# Mutating a minibinder against a Geobacillus RNase A-like domain

A lysine juts from a helix of the target, offering a binder both a positive charge and a long, greasy stem. Acidic residues lie nearby, along with a nonpolar stretch of alanine, isoleucine and leucine. The target is an RNase A-like domain-containing protein from Geobacillus stearothermophilus, and its partner is a 93-residue minibinder. All structures and binding effects here are computed rather than measured, so they may be mistaken.

Target sequence: MAKHVAQTDNDLIKRANGKEKSDATSYTNKNTAISVIDKTIKQNAEDIANWLLNTDIDTKTLLYTSKESIGKGVYRGEKNVHRDIRQAVTVLKRDPSAKEGFIILTSFPVLKWRGK

Starting binder: DLEEVLKNILIEIVEQFANGKKVSIEELVKRLRKLNFSKRIRRRIRNFLKVIVRLVRLFLRADGGDFSDEELRRLLRIVRRLLVKFLNKIKRQ

Folding the sequences together gives this model.
């Protein structure tokens, strides 16, 4: 989570061109991340309940699309910063000890969602 | 009748949360003991109720502890659909 919140342009460029060779994104700030995660869970609440009740799959990936910008990012291998990202992914992991039955494994804005 | 009992329990869960009260899954499960279900069926009902309580709690957190009438109706529709799916699975057993 920390690497996806309030990161500078240089942080993102460095990550996008680092050894993992992956896109690098960041929510604008912590309040934006919390709001997006809450809205993602609420919007997908029925799917989450079905996932918990009717499957044994360990993780669940949720997409949220915002009407407003939620962050910025850099495509892997590039240096241009895209400042108007409106989609986010949140990954849940089963945790029977957690109050909700799951924890937030990760959440981050996405430059291009492939839905697979 | 299991469907009617569960409908009333689900409405109660939503109402207790809307009034700022805590919900005890153990007390809800105790009420089901008198309905002569198998141990397997009671376990599945318990798990279902746990998920419903968790769902309602998430709705309250997202709305800042207040339910608008619109959000309450939306939550009840979701809970109703989950109940139908659950009952269909029980019937196939």

That lysine is target Lys42, which forms salt bridges with binder Asp63 and Glu71. The binder faces the site mainly with helices 3 and 4. Every mutation is in the binder, and each mutant is built from, and compared with, the best design so far.

## Arg57Asn

What happens when a long, positive side chain on helix 3 becomes short and uncharged?

Result: The mutation is predicted to be neutral and is not kept. Arg57 rests against target Lys99, bringing like charges together, whereas Asn57 has no lasting contact. Relief from repulsion may offset the lost packing.

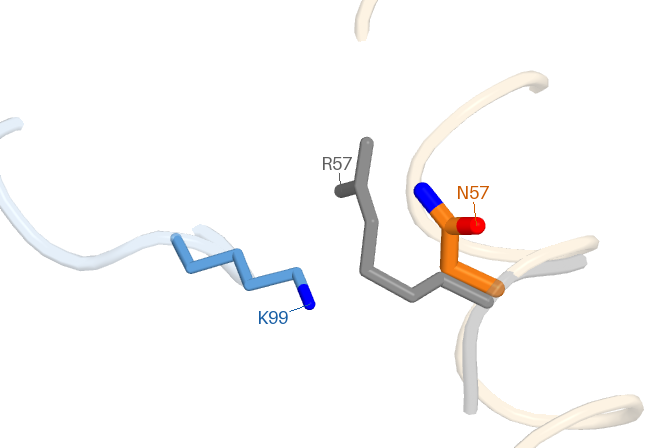
Arg57Asn beside target Lys99, with the old side chain gray, the new one orange and the target residue blue. These views use one predicted model apiece and draw its polar contacts as dashes; a bond that most other predictions lack is treated as absent in the text.

## Ile78Val + Lys89Glu

How does helix 4 respond to a trimmed side chain and a reversed charge?

Result: Computed binding goes down, and the starting design stays. Ile78 lies against target Glu46, and Lys89 hydrogen-bonds to target Asn54. The mutant cannot be placed reliably on the target, and either mutation could be responsible.

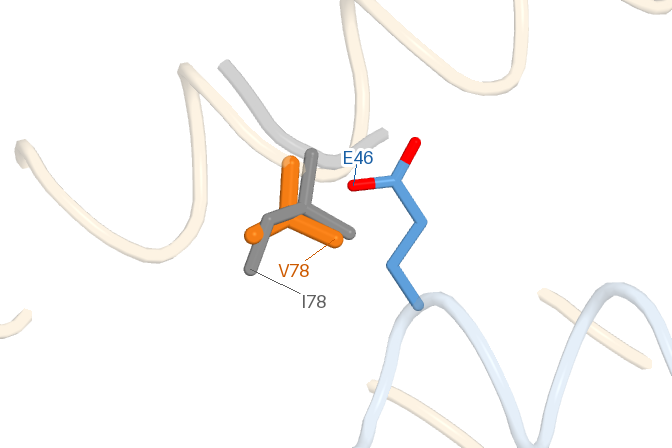
Ile78Val with target Glu46.

## Leu58Phe

Does an aromatic ring suit this helix 3 position?

Result: Predicted affinity is about the same, so leucine stays. Leu58 touches target Ile41, Glu100 and Phe102. The ring keeps Ile41 but trades the others for Asp38, while binder Phe59 loses target Ala45. Packing seems to be redistributed without net gain.

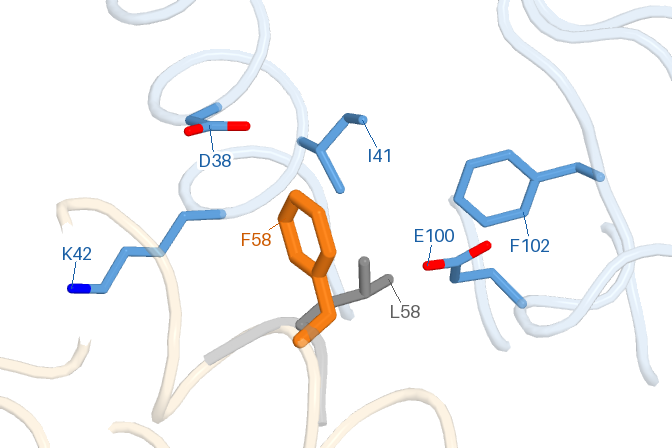
Leu58Phe among target Asp38, Ile41, Lys42, Glu100 and Phe102.

## Glu71Asp

What if an acid on helix 4 is shortened by one carbon?

Result: Computed binding holds level, and the mutation is set aside. Asp71 gives up glutamate's packing against target Lys42 but preserves the salt bridge, suggesting that charge matters more than length here.

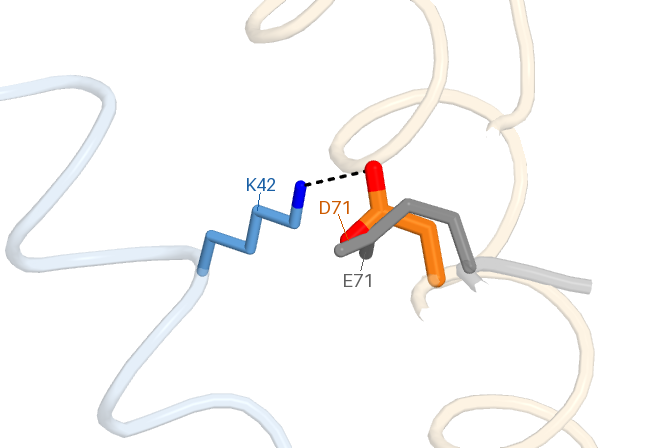
Glu71Asp with target Lys42.

## Leu82Val

How does a smaller branched side chain fare on helix 4?

Result: The mutant is expected to bind about equally well and is not adopted. Val82 retains leucine's contact with target Ala49 and adds Glu46. Losses elsewhere, including the hydrogen bond from binder Lys89 to target Asn54, may cancel that gain.

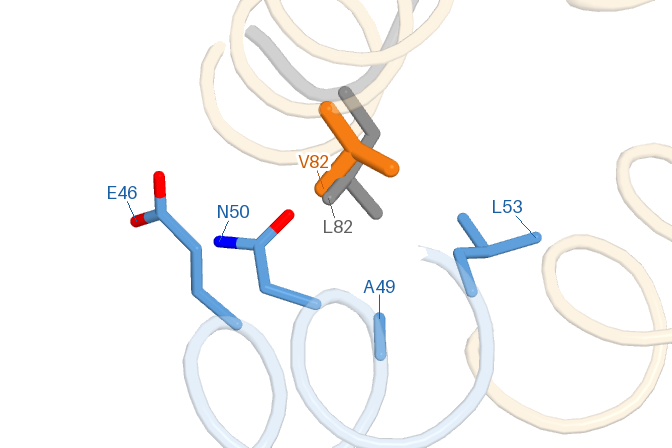
Leu82Val with target Glu46, Ala49, Asn50 and Leu53.

## Leu82Phe

And what about a larger side chain at the same position?

Result: Predicted affinity decreases, so Leu82 remains. No trustworthy bound arrangement emerges for the mutant. Leucine and valine both fit against target Ala49, where a rigid ring may need too much room.

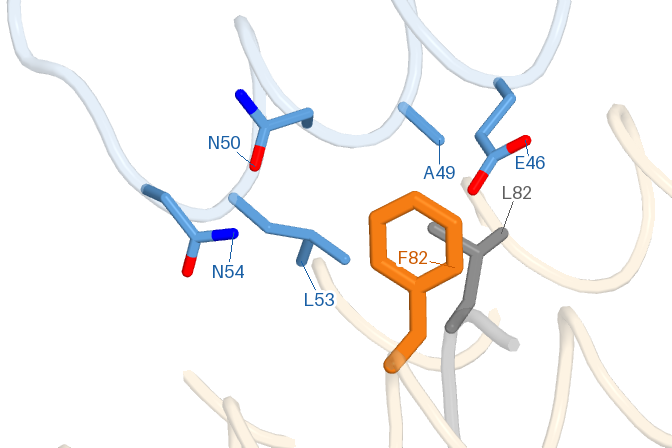
Leu82Phe with target Glu46, Ala49, Asn50, Leu53 and Asn54.

## Phe48Gly

What follows from removing a helix 3 side chain altogether?

Result: This mutation is predicted to be deleterious and is dropped. Phe48 leans on target Leu53, while the mutant's placement is uncertain. Glycine offers no side chain to cover that leucine and tends to loosen helices, and either effect could contribute.

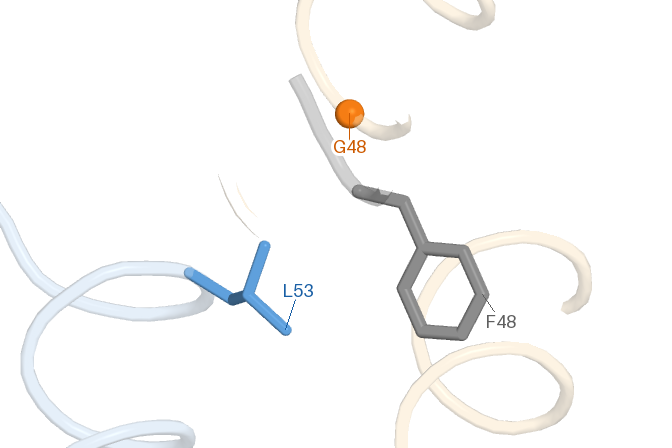
Phe48Gly with target Leu53.

## Val51Ala

One turn along helix 3, how does alanine compare with valine?

Result: The mutant is expected to be a weaker binder, and valine stays. Val51 nestles against target Ala49 and Leu53. The mutant has no dependable docked structure, but a lone methyl group probably underfills this space.

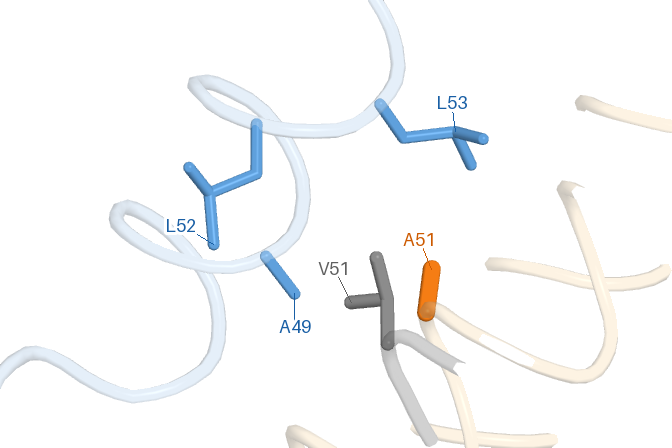
Val51Ala with target Ala49, Leu52 and Leu53.

## Phe59Glu

What does exchanging a ring for an acid do late in helix 3?

Result: Computed binding goes down, so Phe59 is retained. Its ring covers target Lys42 and Ala45. Glutamate could in principle pair with the lysine, yet the mutant finds no convincing binding position. Nonpolar cover seems more useful here than another negative charge.

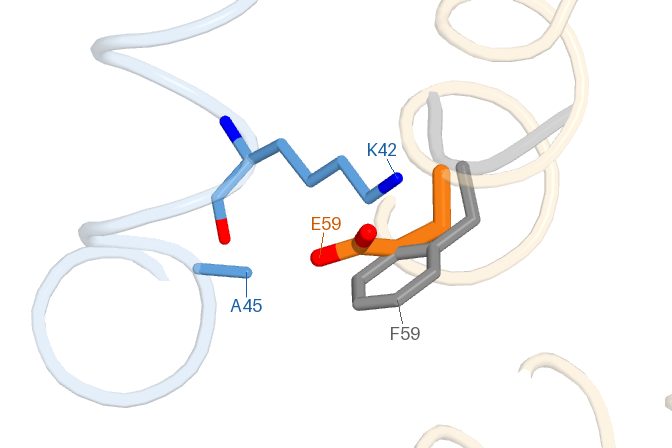
Phe59Glu, laid onto the earlier design's pose, with target Lys42 and Ala45.

## Leu10Phe

Does a bulkier residue on helix 1 make a difference?

Result: Predicted affinity increases, making this the best design so far. Neither residue at position 10 steadily touches the target. Elsewhere, binder Leu58 shifts from target Glu100 and Phe102 toward Lys42, and binder Arg74 gains a hydrogen bond to the backbone of target Gln43. The binder's helices may settle differently, but the contacts do not clearly explain the gain.

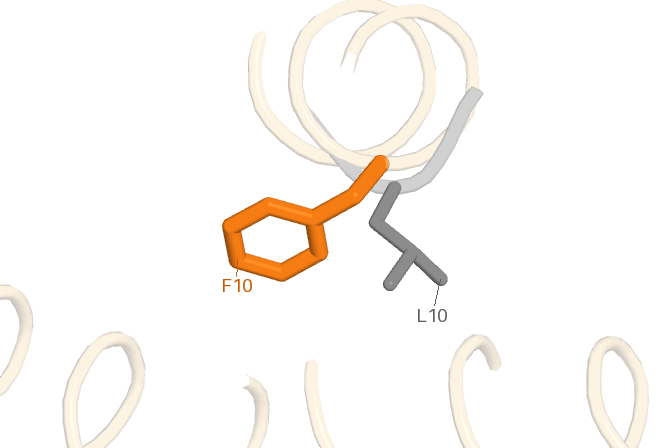
Leu10Phe, with no target residue close enough to draw.

## Leu58Ile + Phe86Glu

With Phe10 in place, what comes of moving a side-chain branch on helix 3 and putting an acid on helix 4?

Result: Computed binding goes up, and both mutations are carried forward. Leu58 touched target Ile41 and Lys42, whereas Ile58 meets Ile41, Ile48 and Phe102, a wholly nonpolar set that suits its chemistry. Phe86 had no persistent contact, and Glu86 only grazes target Leu53.

Binder Val51 also reaches target Leu52, and binder Arg54 and Arg57 gain hydrogen bonds to the target backbone at Pro96 and Lys99, respectively. Because the mutations arrive together, neither can take the credit alone.

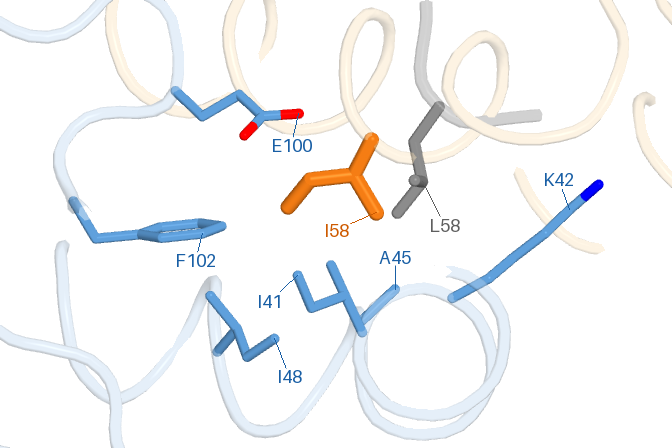
Leu58Ile among target Ile41, Lys42, Ala45, Ile48, Glu100 and Phe102.

## Glu86Ala

What happens if the new acid becomes alanine?

Result: Predicted affinity decreases sharply, so Glu86 stays. The mutant has no reliable bound structure. Glutamate's faint contact with target Leu53 does not explain so large an effect, though its charge might act at a distance or within the binder.

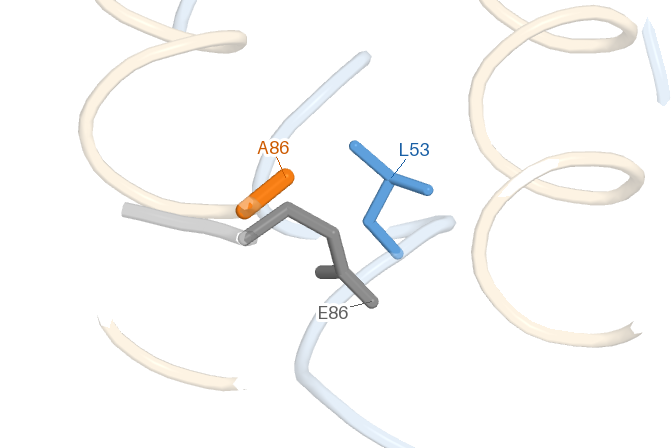
Glu86Ala with target Leu53.

## Val51Leu

How does position 51 on helix 3 respond to an extra carbon?

Result: The mutant is expected to be a much weaker binder and is discarded. Leu51 still meets target Ala49 and Leu53 but loses valine's contact with Leu52. Since alanine also fared worse, this spot appears to select for valine's size and shape.

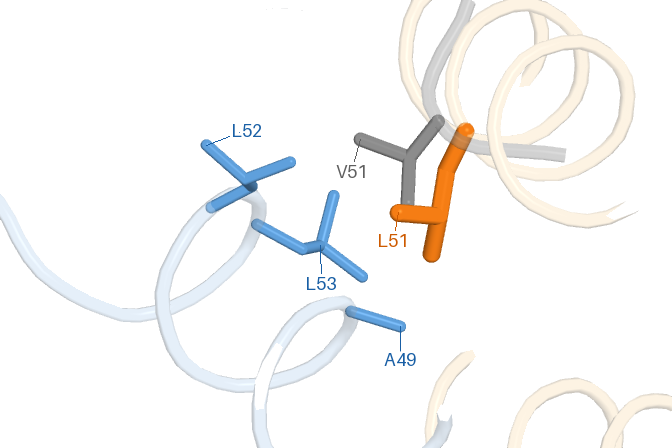
Val51Leu with target Ala49, Leu52 and Leu53.

## Asn47His

What does a polar ring do in place of an amide on helix 3?

Result: The mutation is predicted to be beneficial and joins the best design so far. Asn47 only brushed target Leu53. His47 sits against that side chain and hydrogen-bonds to the backbone of target Leu52 and Leu53, so the ring probably helps by combining packing with polar bonding. Binder Ala62 also gains contact with target Asp38.

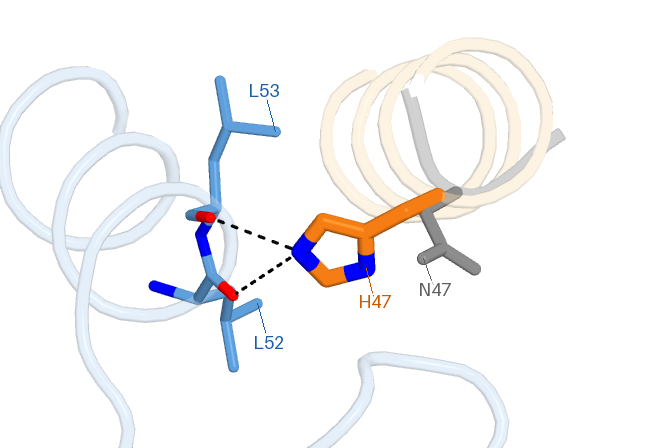
Asn47His with target Leu52 and Leu53.

## His47Ile + Glu86Leu

What if these positions on helices 3 and 4 both turn nonpolar?

Result: Computed binding goes down steeply, and neither mutation is kept. Ile47 lacks histidine's hydrogen bonds and scarcely reaches target Leu53, while Leu86 loses even glutamate's light touch there. Binder Val51 and Ile58 also lose target Leu52 and Ile48, respectively. Both mutations may hurt, but their shares cannot be separated.

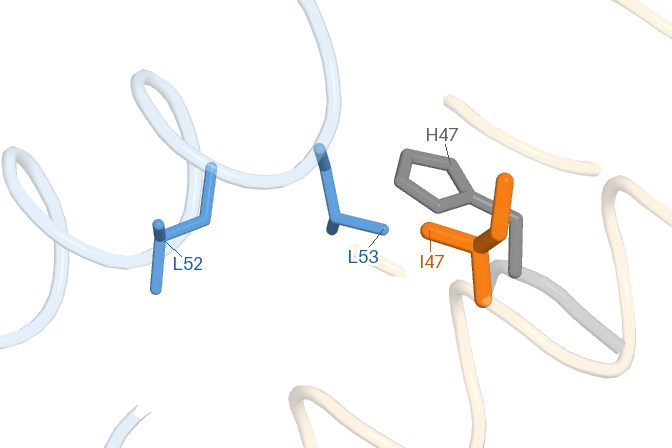
His47Ile with target Leu52 and Leu53.

## Glu15Asn

Does removing a negative charge from helix 1 matter?

Result: Predicted affinity is essentially unchanged, and Glu15 remains. Neither side chain makes a stable contact with the target, which is consistent with a neutral outcome.

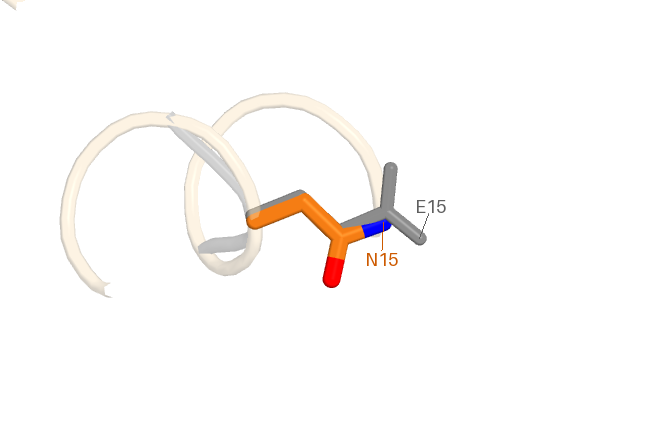
Glu15Asn, with no target residue near enough to show.

## Leu10Phe + Asn47His + Leu58Ile + Phe86Glu

The best design overall carries these four mutations. It is expected to be a far stronger binder than the starting design, and its interface is modelled with confidence.

Final binder: DLEEVLKNIFIEIVEQFANGKKVSIEELVKRLRKLNFSKRIRRRIRHFLKVIVRLVRIFLRADGGDFSDEELRRLLRIVRRLLVKELNKIKRQ

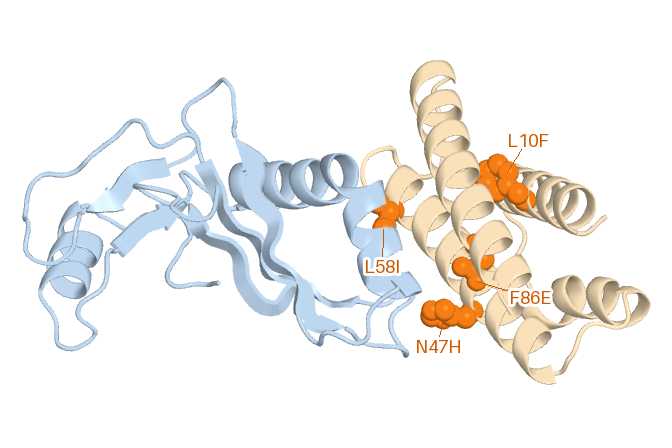
The whole final complex, with the target pale blue, the binder pale orange and the side chains that differ from the start as orange spheres.

## What this target wants from a binder

The predictions favor closely fitted nonpolar side chains along binder helix 3. Phe48 and Val51 cover the target patch around Leu53, Leu55 and Phe59 meet target Ala45, and Ile58 lies against target Ile41, Ile48 and Phe102. At binder position 47 they favor histidine, which can both pack and hydrogen-bond to the target backbone.

Polar contacts surround this core in the model. Binder Asp63 and Glu71 pair with target Lys42, and either acid serves at position 71. Binder Arg61 pairs with target Asp38 and Glu100, and binder Arg81 with target Glu46, though neither arginine was varied. Binder Arg54, Arg57 and Arg74 bond to the target backbone. The predictions also favor binder Phe10 and Glu86, although these make little or no direct contact.

The changes they disfavor are alanine or leucine at binder position 51, glycine at 48, glutamate at 59, phenylalanine at 82 and alanine at 86, along with the pairs Ile78Val + Lys89Glu and His47Ile + Glu86Leu.